Scientist: The target is 8-oxo-dGTP diphosphatase from Planctomycetia: MPLGQSHNSHADSSRPPRRGVVGVIMEQGKLLVIRRSRLVRAPLKYCFPGGSIEPGETEQQAVLRELDEELALDVTVGKKLWHCTTSWGVDLAWWQVFRDPSQEPQIAPSEVDSYYWMTAAEMQVLRDLLPSNYEFLKLLAQQAITIDEAP

The starting minibinder is: STAEFVASLTRSELIARYDELEAEYDALFDQRMAALKAIQNQIEAVERQGDSPDNKAEVARLKAISLDTSDAGIARERPIFATMMLIEAELNQ

Predicted complex (target, then binder):
Amino acid sequence: MPLGQSHNSHADSSRPPRRGVVGVIMEQGKLLVIRRSRLVRAPLKYCFPGGSIEPGETEQQAVLRELDEELALDVTVGKKLWHCTTSWGVDLAWWQVFRDPSQEPQIAPSEVDSYYWMTAAEMQVLRDLLPSNYEFLKLLAQQAITIDEAP
Amino acid sequence: STAEFVASLTRSELIARYDELEAEYDALFDQRMAALKAIQNQIEAVERQGDSPDNKAEVARLKAISLDTSDAGIARERPIFATMMLIEAELNQ
Repeated sequence: MPLGQSHNSHADSSRPPRRGVVGVIMEQGKLLVIRRSRLVRAPLKYCFPGGSIEPGETEQQAVLRELDEELALDVTVGKKLWHCTTSWGVDLAWWQVFRDPSQEPQIAPSEVDSYYWMTAAEMQVLRDLLPSNYEFLKLLAQQAITIDEAP
Repeated sequence: STAEFVASLTRSELIARYDELEAEYDALFDQRMAALKAIQNQIEAVERQGDSPDNKAEVARLKAISLDTSDAGIARERPIFATMMLIEAELNQ
């Protein structure tokens, strides 16, 4: 399930944070972006693919699983790009991932409405992007985060 | 305005309001999912009767109702989610 507003664990330090991952694919200067389905929370908003980390998973295992579930992509994991904690205590780990160029994304319609390849500039002007995704793009523009091009 | 109201709240009030809105959001989301499941069950029941022209027309009608039902639910959820996002932004200041 694409990451969105899940049940919060409150921002105070007495509760464990909810944990999620985001998978970032960049090819030829464009980022892979999804539009969330009508059947999930925050429906029809744009975001990077990703979702909740399940019990017993590493961050890398979670991002592999989410890309497979949402887009039928068998990705390889690159470097960790960023970690943020939202004000509601959602702990997000951002990983660069790479697809086999012969694999085209195939959406899981219960989770994903559509996908797009967009430049960071195109994404920043979307009105319906999830909030942490705007912060990621800001850091990318400032070169506080760097993304390797796909080989 | 909602933005002015949110800006007037203390941090503890913002957290409490967010929790209330999340519960309201979750209830509306669950209601929408239940309504869509009920319509899907009706579609499947008509499909089990066969592919007559009358049955195909009824399936098309039910699918249109399903889309309208989903869009109406999304419209009810949207302002709650938007307020939750404003609260999150205020807490990040």

Colleague: Every structure and effect here comes from a structural model, so each is a prediction that remains unverified.

Scientist: The first mutant has two swaps in binder helix 2, E22A and F29Y. E22 lies against target H7 and forms a salt bridge with target R18, while F29 rests on target L39, V40 and R41. Is predicted binding up, down or flat?

Colleague: Down, by a lot. A22 has no lasting contact with the target. Y29 stays on V40 and R41 and hydrogen-bonds to the L39 backbone. Losing the salt bridge may be costly, but the two swaps can't be separated. The starting design remains the incumbent.

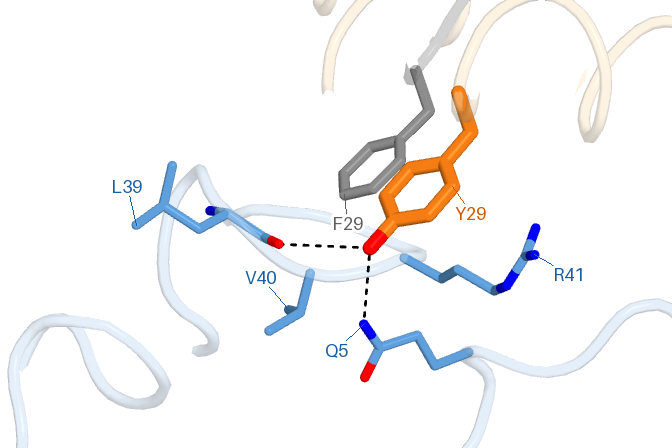
F29Y with target Q5, L39, V40 and R41, showing the old side chain in gray, the new in orange and the target's residues in blue. Only one of the repeated predictions is pictured each time, with dashes for its possible hydrogen bonds; the text counts only contacts that most of the models share.

Scientist: What do I15P and F81I do to binding? I15, in helix 2, touches target W88, and F81, in helix 3, touches target Q5, A42 and K45.

Colleague: They are predicted to weaken it greatly. P15 sits against target H10, I81 only grazes K45, and binder M85 now reaches K45. Proline lacks the backbone NH that helices rely on, and isoleucine covers less surface than phenylalanine, so either could be responsible.

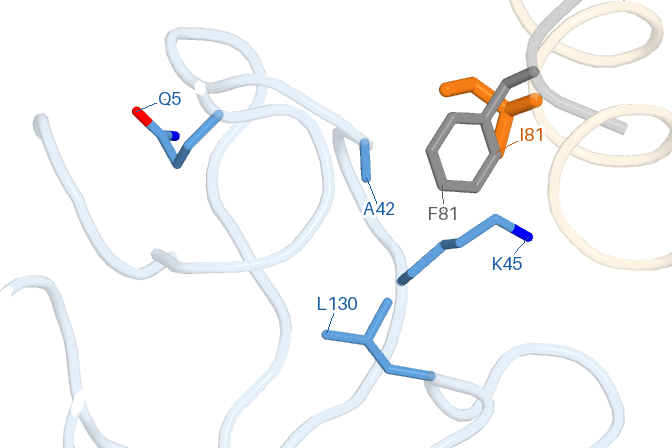
F81I with target Q5, A42, K45 and L130.

Scientist: Predict how Y18K and M85E shift affinity. Y18, in helix 2, hydrogen-bonds to target Q5 and leans on target W88. M85, in helix 3, rests on target P131.

Colleague: Upward; predicted affinity rises, and this mutant becomes the incumbent. K18 hydrogen-bonds to the backbone of target S87, and E85 still touches P131. The binder shifts, so its E22, F81 and M84 meet W88 while its L91 lets go. Lysine's long, flexible donor plausibly suits that loop backbone, though neither swap can take the credit alone.

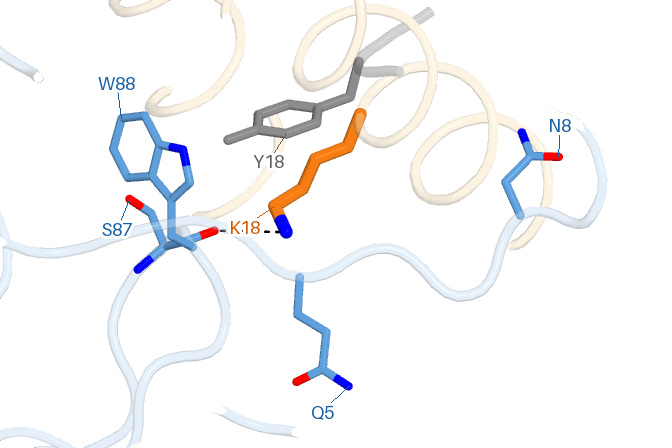
Y18K with target Q5, N8, S87 and W88.

Scientist: Binder E77, in helix 3, just brushes target P43. Up, down or flat after E77F?

Colleague: Sharply down, in the prediction. The binder adopts a different pose, with F77 against target V125. A large hydrophobic ring may favor another placement, or the original one may depend on the acid. The incumbent stands.

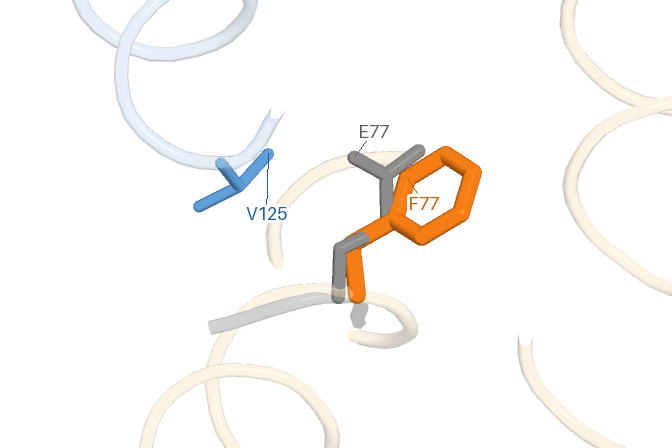
E77F with target V125, the two binder models superimposed.

Scientist: Further along helix 3, binder E88 lies against target S87. What does E88H do to binding?

Colleague: The model has it strengthening binding. H88 touches both T86 and S87 of the target. Its flat, polar ring probably covers these small hydroxyl-bearing residues better than glutamate does. The incumbent now carries Y18K, M85E and E88H.

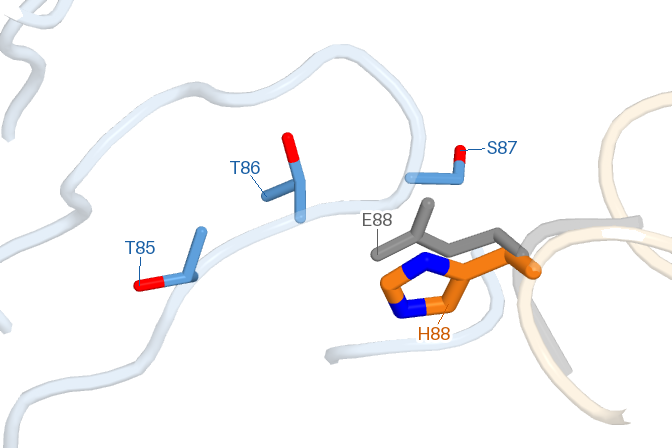
E88H with target T85, T86 and S87.

Scientist: In the incumbent, F29 rests on target V40 and R41. Which way does F29W shift affinity?

Colleague: Downward; predicted affinity drops steeply. W29 touches the same two residues, but binder R32 loses its hydrogen bond to the V40 backbone. Binder K18 gains contact with target S87, and binder R78 bonds to the target P43 backbone, without making up the loss. The site may have little room beyond a phenyl ring, which would also fit the mutant containing F29Y.

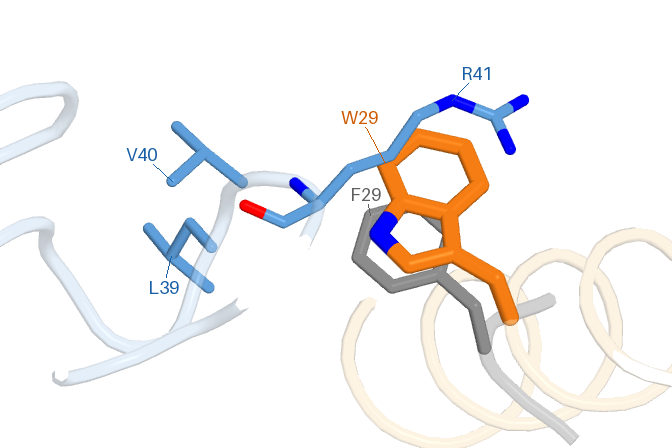
F29W with target L39, V40 and R41.

Scientist: T10 sits in a binder loop, with no persistent target contact. Is binding up, down or flat after T10N?

Colleague: Flat, as modelled. N10 doesn't engage the target either, so trading one small polar residue for another probably goes unnoticed at the interface. The incumbent keeps threonine.

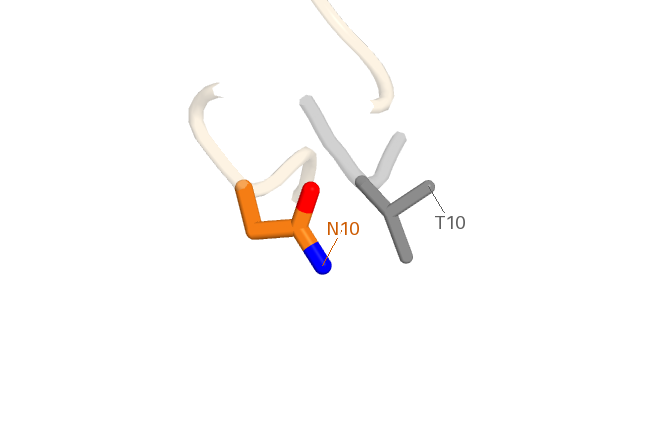
T10N, with no target residue near enough to draw.

Scientist: In helix 3, L67 lies along target R38, and S70 barely reaches it. What do L67D and S70A do together?

Colleague: They weaken predicted binding, so both are dropped. D67 forms a salt bridge with R38, and A70 packs against it. Binder D71 already pairs with that arginine in the incumbent, so a second acid may add less than leucine's nonpolar contact did. The share due to S70A is unknown.

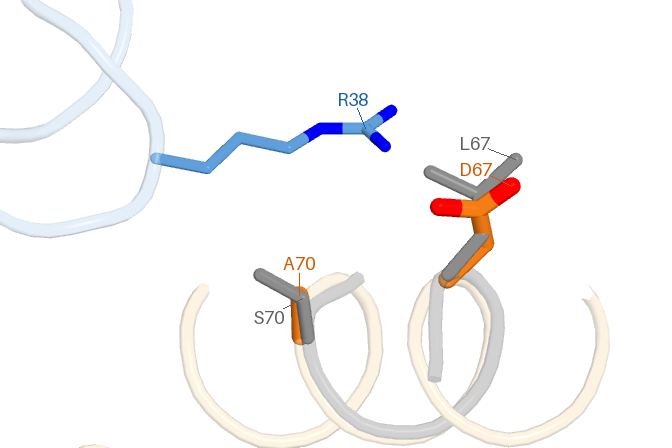
L67D and S70A with target R38.

Scientist: Predict the direction for K18I with D26E, both in helix 2. K18 bonds to the target S87 backbone, and D26 makes a salt bridge with target R41.

Colleague: Downward; affinity likely falls. E26 keeps the salt bridge, but I18 makes no steady contact. Binder E22 leaves target W88, while binder E85 and H88 reach it and binder N92 meets S87. Isoleucine's side chain cannot donate a hydrogen bond, which is a plausible cause, though the longer acid at 26 may also contribute.

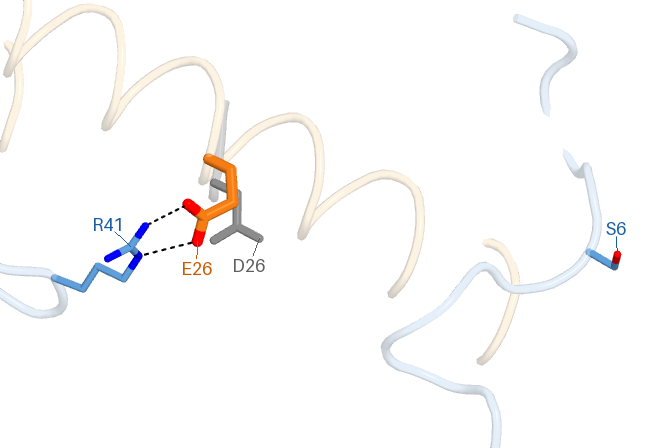
D26E with target S6 and R41.

Scientist: Back to binder E77, at the edge of target P43. Up, down or flat with E77K?

Colleague: Far down, by prediction, and the model cannot place this binder with confidence, so there are no contacts to trust. The target's R38, R41 and K45 make this stretch positive, and glutamate may complement it from a distance. That would fit both the lysine and phenylalanine results, but E77's faint direct contact explains neither.

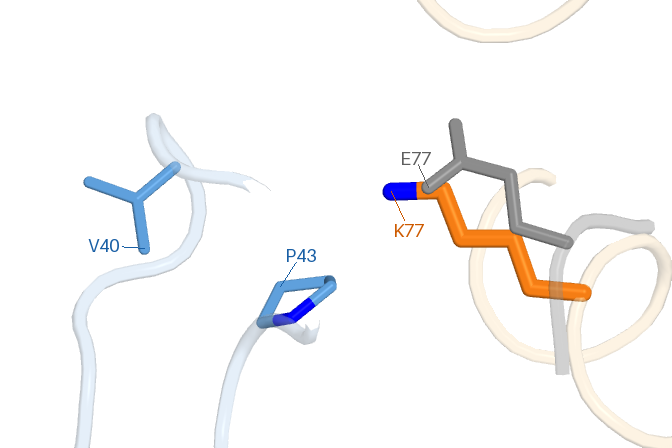
E77K with target V40 and P43, the mutant superimposed on the incumbent.

Scientist: Binder F81 now touches target A42, K45 and W88. What does F81D do to binding?

Colleague: Nothing notable; predicted binding holds steady. D81 only skims A42 and W88, and binder R78 gains a hydrogen bond to the target P43 backbone. That bond, or an acid near the positive stretch, may offset the lost packing. The ring seems dispensable in this pose, although the incumbent retains it.

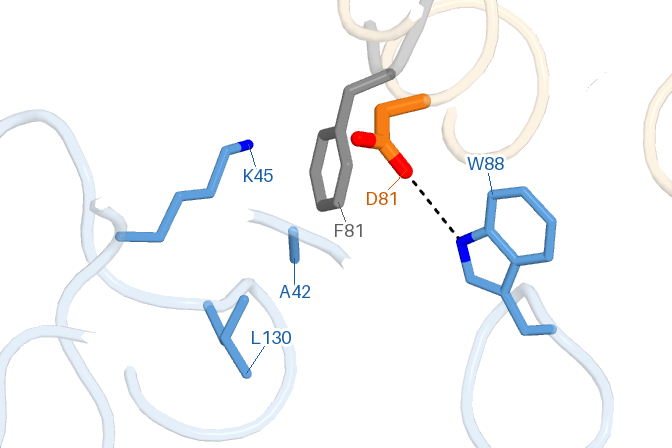
F81D with target A42, K45, W88 and L130.

Scientist: Which way does affinity move with L67F and E85R? Binder L67 touches target R38. In the incumbent, binder E85 hydrogen-bonds to target S87 and rests on P131.

Colleague: Downward; the predicted drop is large. F67 still touches R38 and R85 still touches P131, but the bond from position 85 to S87 is gone. That loss and the charge reversal are reasonable suspects, and the bulkier ring at 67 could add to the cost.

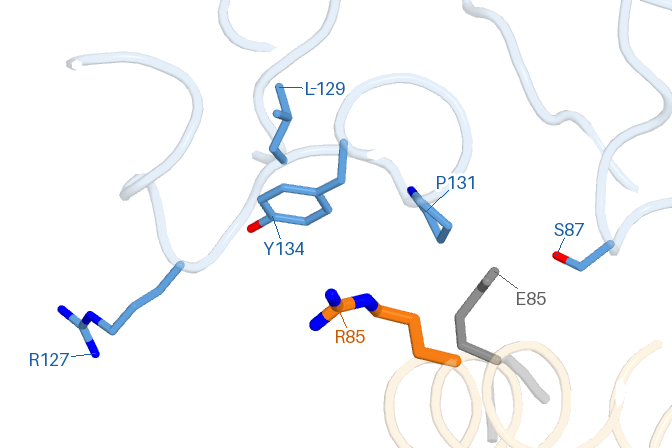
E85R with target S87, R127, L129, P131 and Y134.

Scientist: Neither I15 nor A23, both in helix 2, holds a target contact in the incumbent. Up, down or flat after I15L and A23K?

Colleague: Flat, the model says, so the incumbent is unchanged. L15 and K23 also make no lasting contact. Both residues are comfortable in helices, which probably lets them fit in without disturbing the binding face.

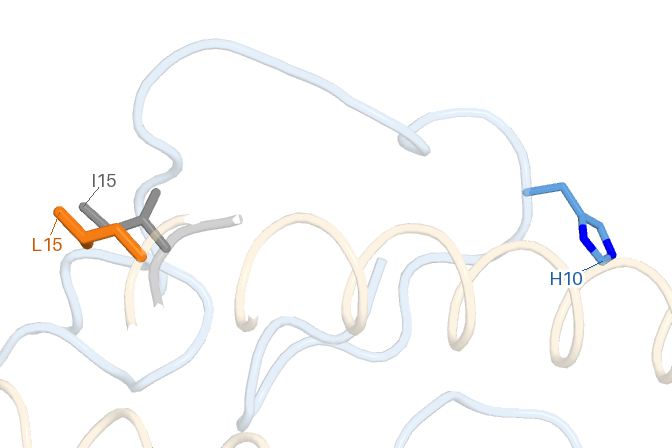
I15L with target H10.

Scientist: What does E85R do when paired with E20D? Binder E20, in helix 2, has no regular target partner, while E85 has its bond to S87 and its contact with P131.

Colleague: The pair weakens predicted binding. D20 makes no steady contact, and R85 again keeps P131 but loses the S87 bond. Two weaker mutants sharing that loss suggest that position 85 wants a hydrogen-bond acceptor. Still, E85R never appears alone, and aspartate could make helix 2 less stable.

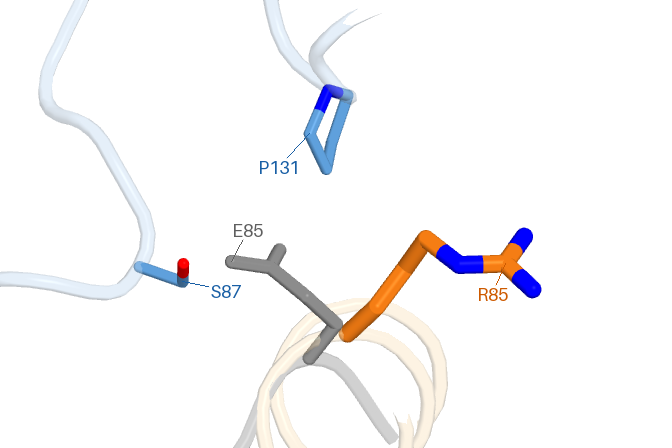
E85R with target S87 and P131.

Scientist: Predict the shift for F81W, at the binder position that meets target A42, K45 and W88.

Colleague: Downward; affinity is expected to fall. W81 touches the same three residues, so the contacts don't explain it. Since the much smaller aspartate is tolerated, extra bulk may be harder to accommodate here than lost packing.

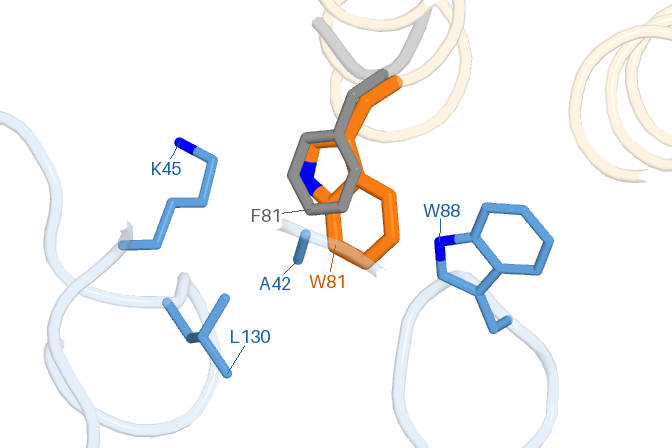
F81W with target A42, K45, W88 and L130.

Scientist: And E20L by itself, where the binder's glutamate has no stable target contact: up, down or flat?

Colleague: Flat in the model, and it isn't carried forward. L20 doesn't engage the target either. The charge at 20 appears unimportant, which adds some weight to E85R as the cause of the earlier pair's decline.

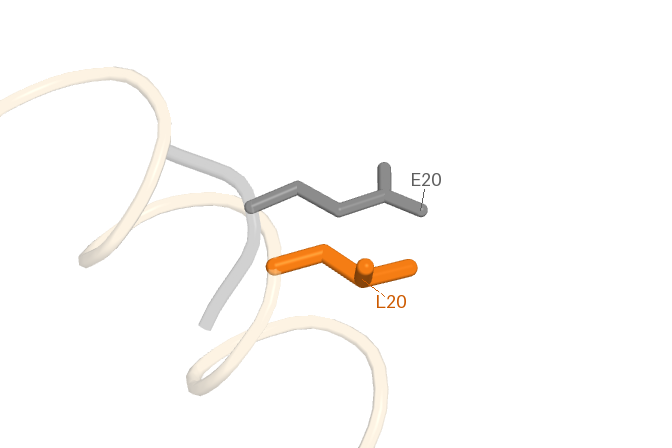
E20L, with no target residue within drawing range.

Scientist: Its neighbor in helix 2, D19, also lacks a lasting target contact. What does D19E do to binding?

Colleague: Nothing notable; computed binding stays about level. E19 keeps the charge and finds no steady partner, so the added length probably has nothing to act on.

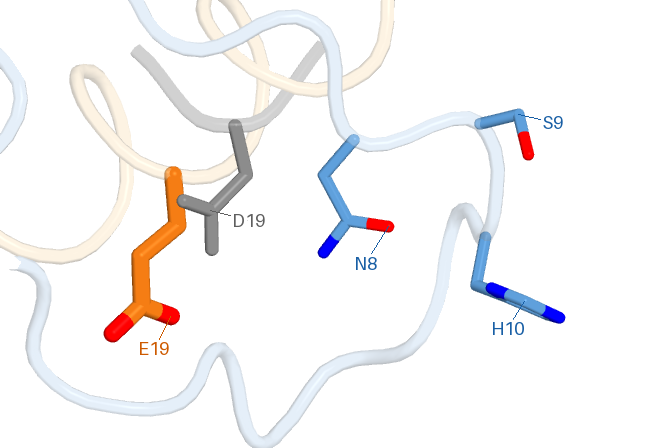
D19E with target N8, S9 and H10.

Scientist: Which design comes out best overall?

Colleague: The incumbent with Y18K, M85E and E88H. It is predicted to bind far better than the start, and its interface is modelled with confidence. Its sequence is: STAEFVASLTRSELIARKDELEAEYDALFDQRMAALKAIQNQIEAVERQGDSPDNKAEVARLKAISLDTSDAGIARERPIFATMELIHAELNQ

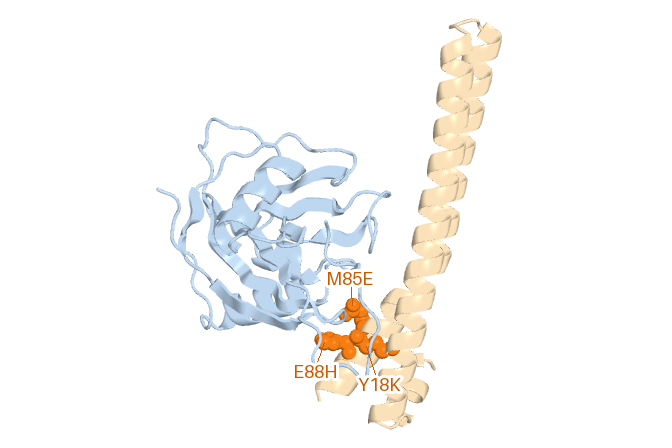
The final complex, with the target in pale blue, the binder in pale orange and the side chains that differ from the start as orange spheres.

Scientist: So what does this target want from a binder?

Colleague: The predictions favor two helices spanning two patches. At the target loop from R38 to P43, binder acids D26 and D71 pair with R41 and R38. Binder Y25, F29, M33, L67 and I74 supply aromatic and aliphatic packing, while Y25 and R32 hydrogen-bond to the loop's backbone. Several of these positions are never swapped, so their roles rest on the modelled contacts alone.

At target T86, S87, W88 and P131, the predictions favor a long donor such as lysine at binder position 18, an acceptor such as glutamate at 85, and histidine at 88, with binder E22, F81 and M84 around the tryptophan. Of the three retained swaps, only E88H shows its benefit alone.

They argue against tryptophan at 29 or 81, and against phenylalanine or lysine in place of E77, despite how little it touches. Less certainly, because these swaps come in pairs, they disfavor proline at 15, arginine at 85 and replacing L67. Binder positions 10, 19, 20 and 23 look tolerant, but the swaps tried there bring no predicted gain.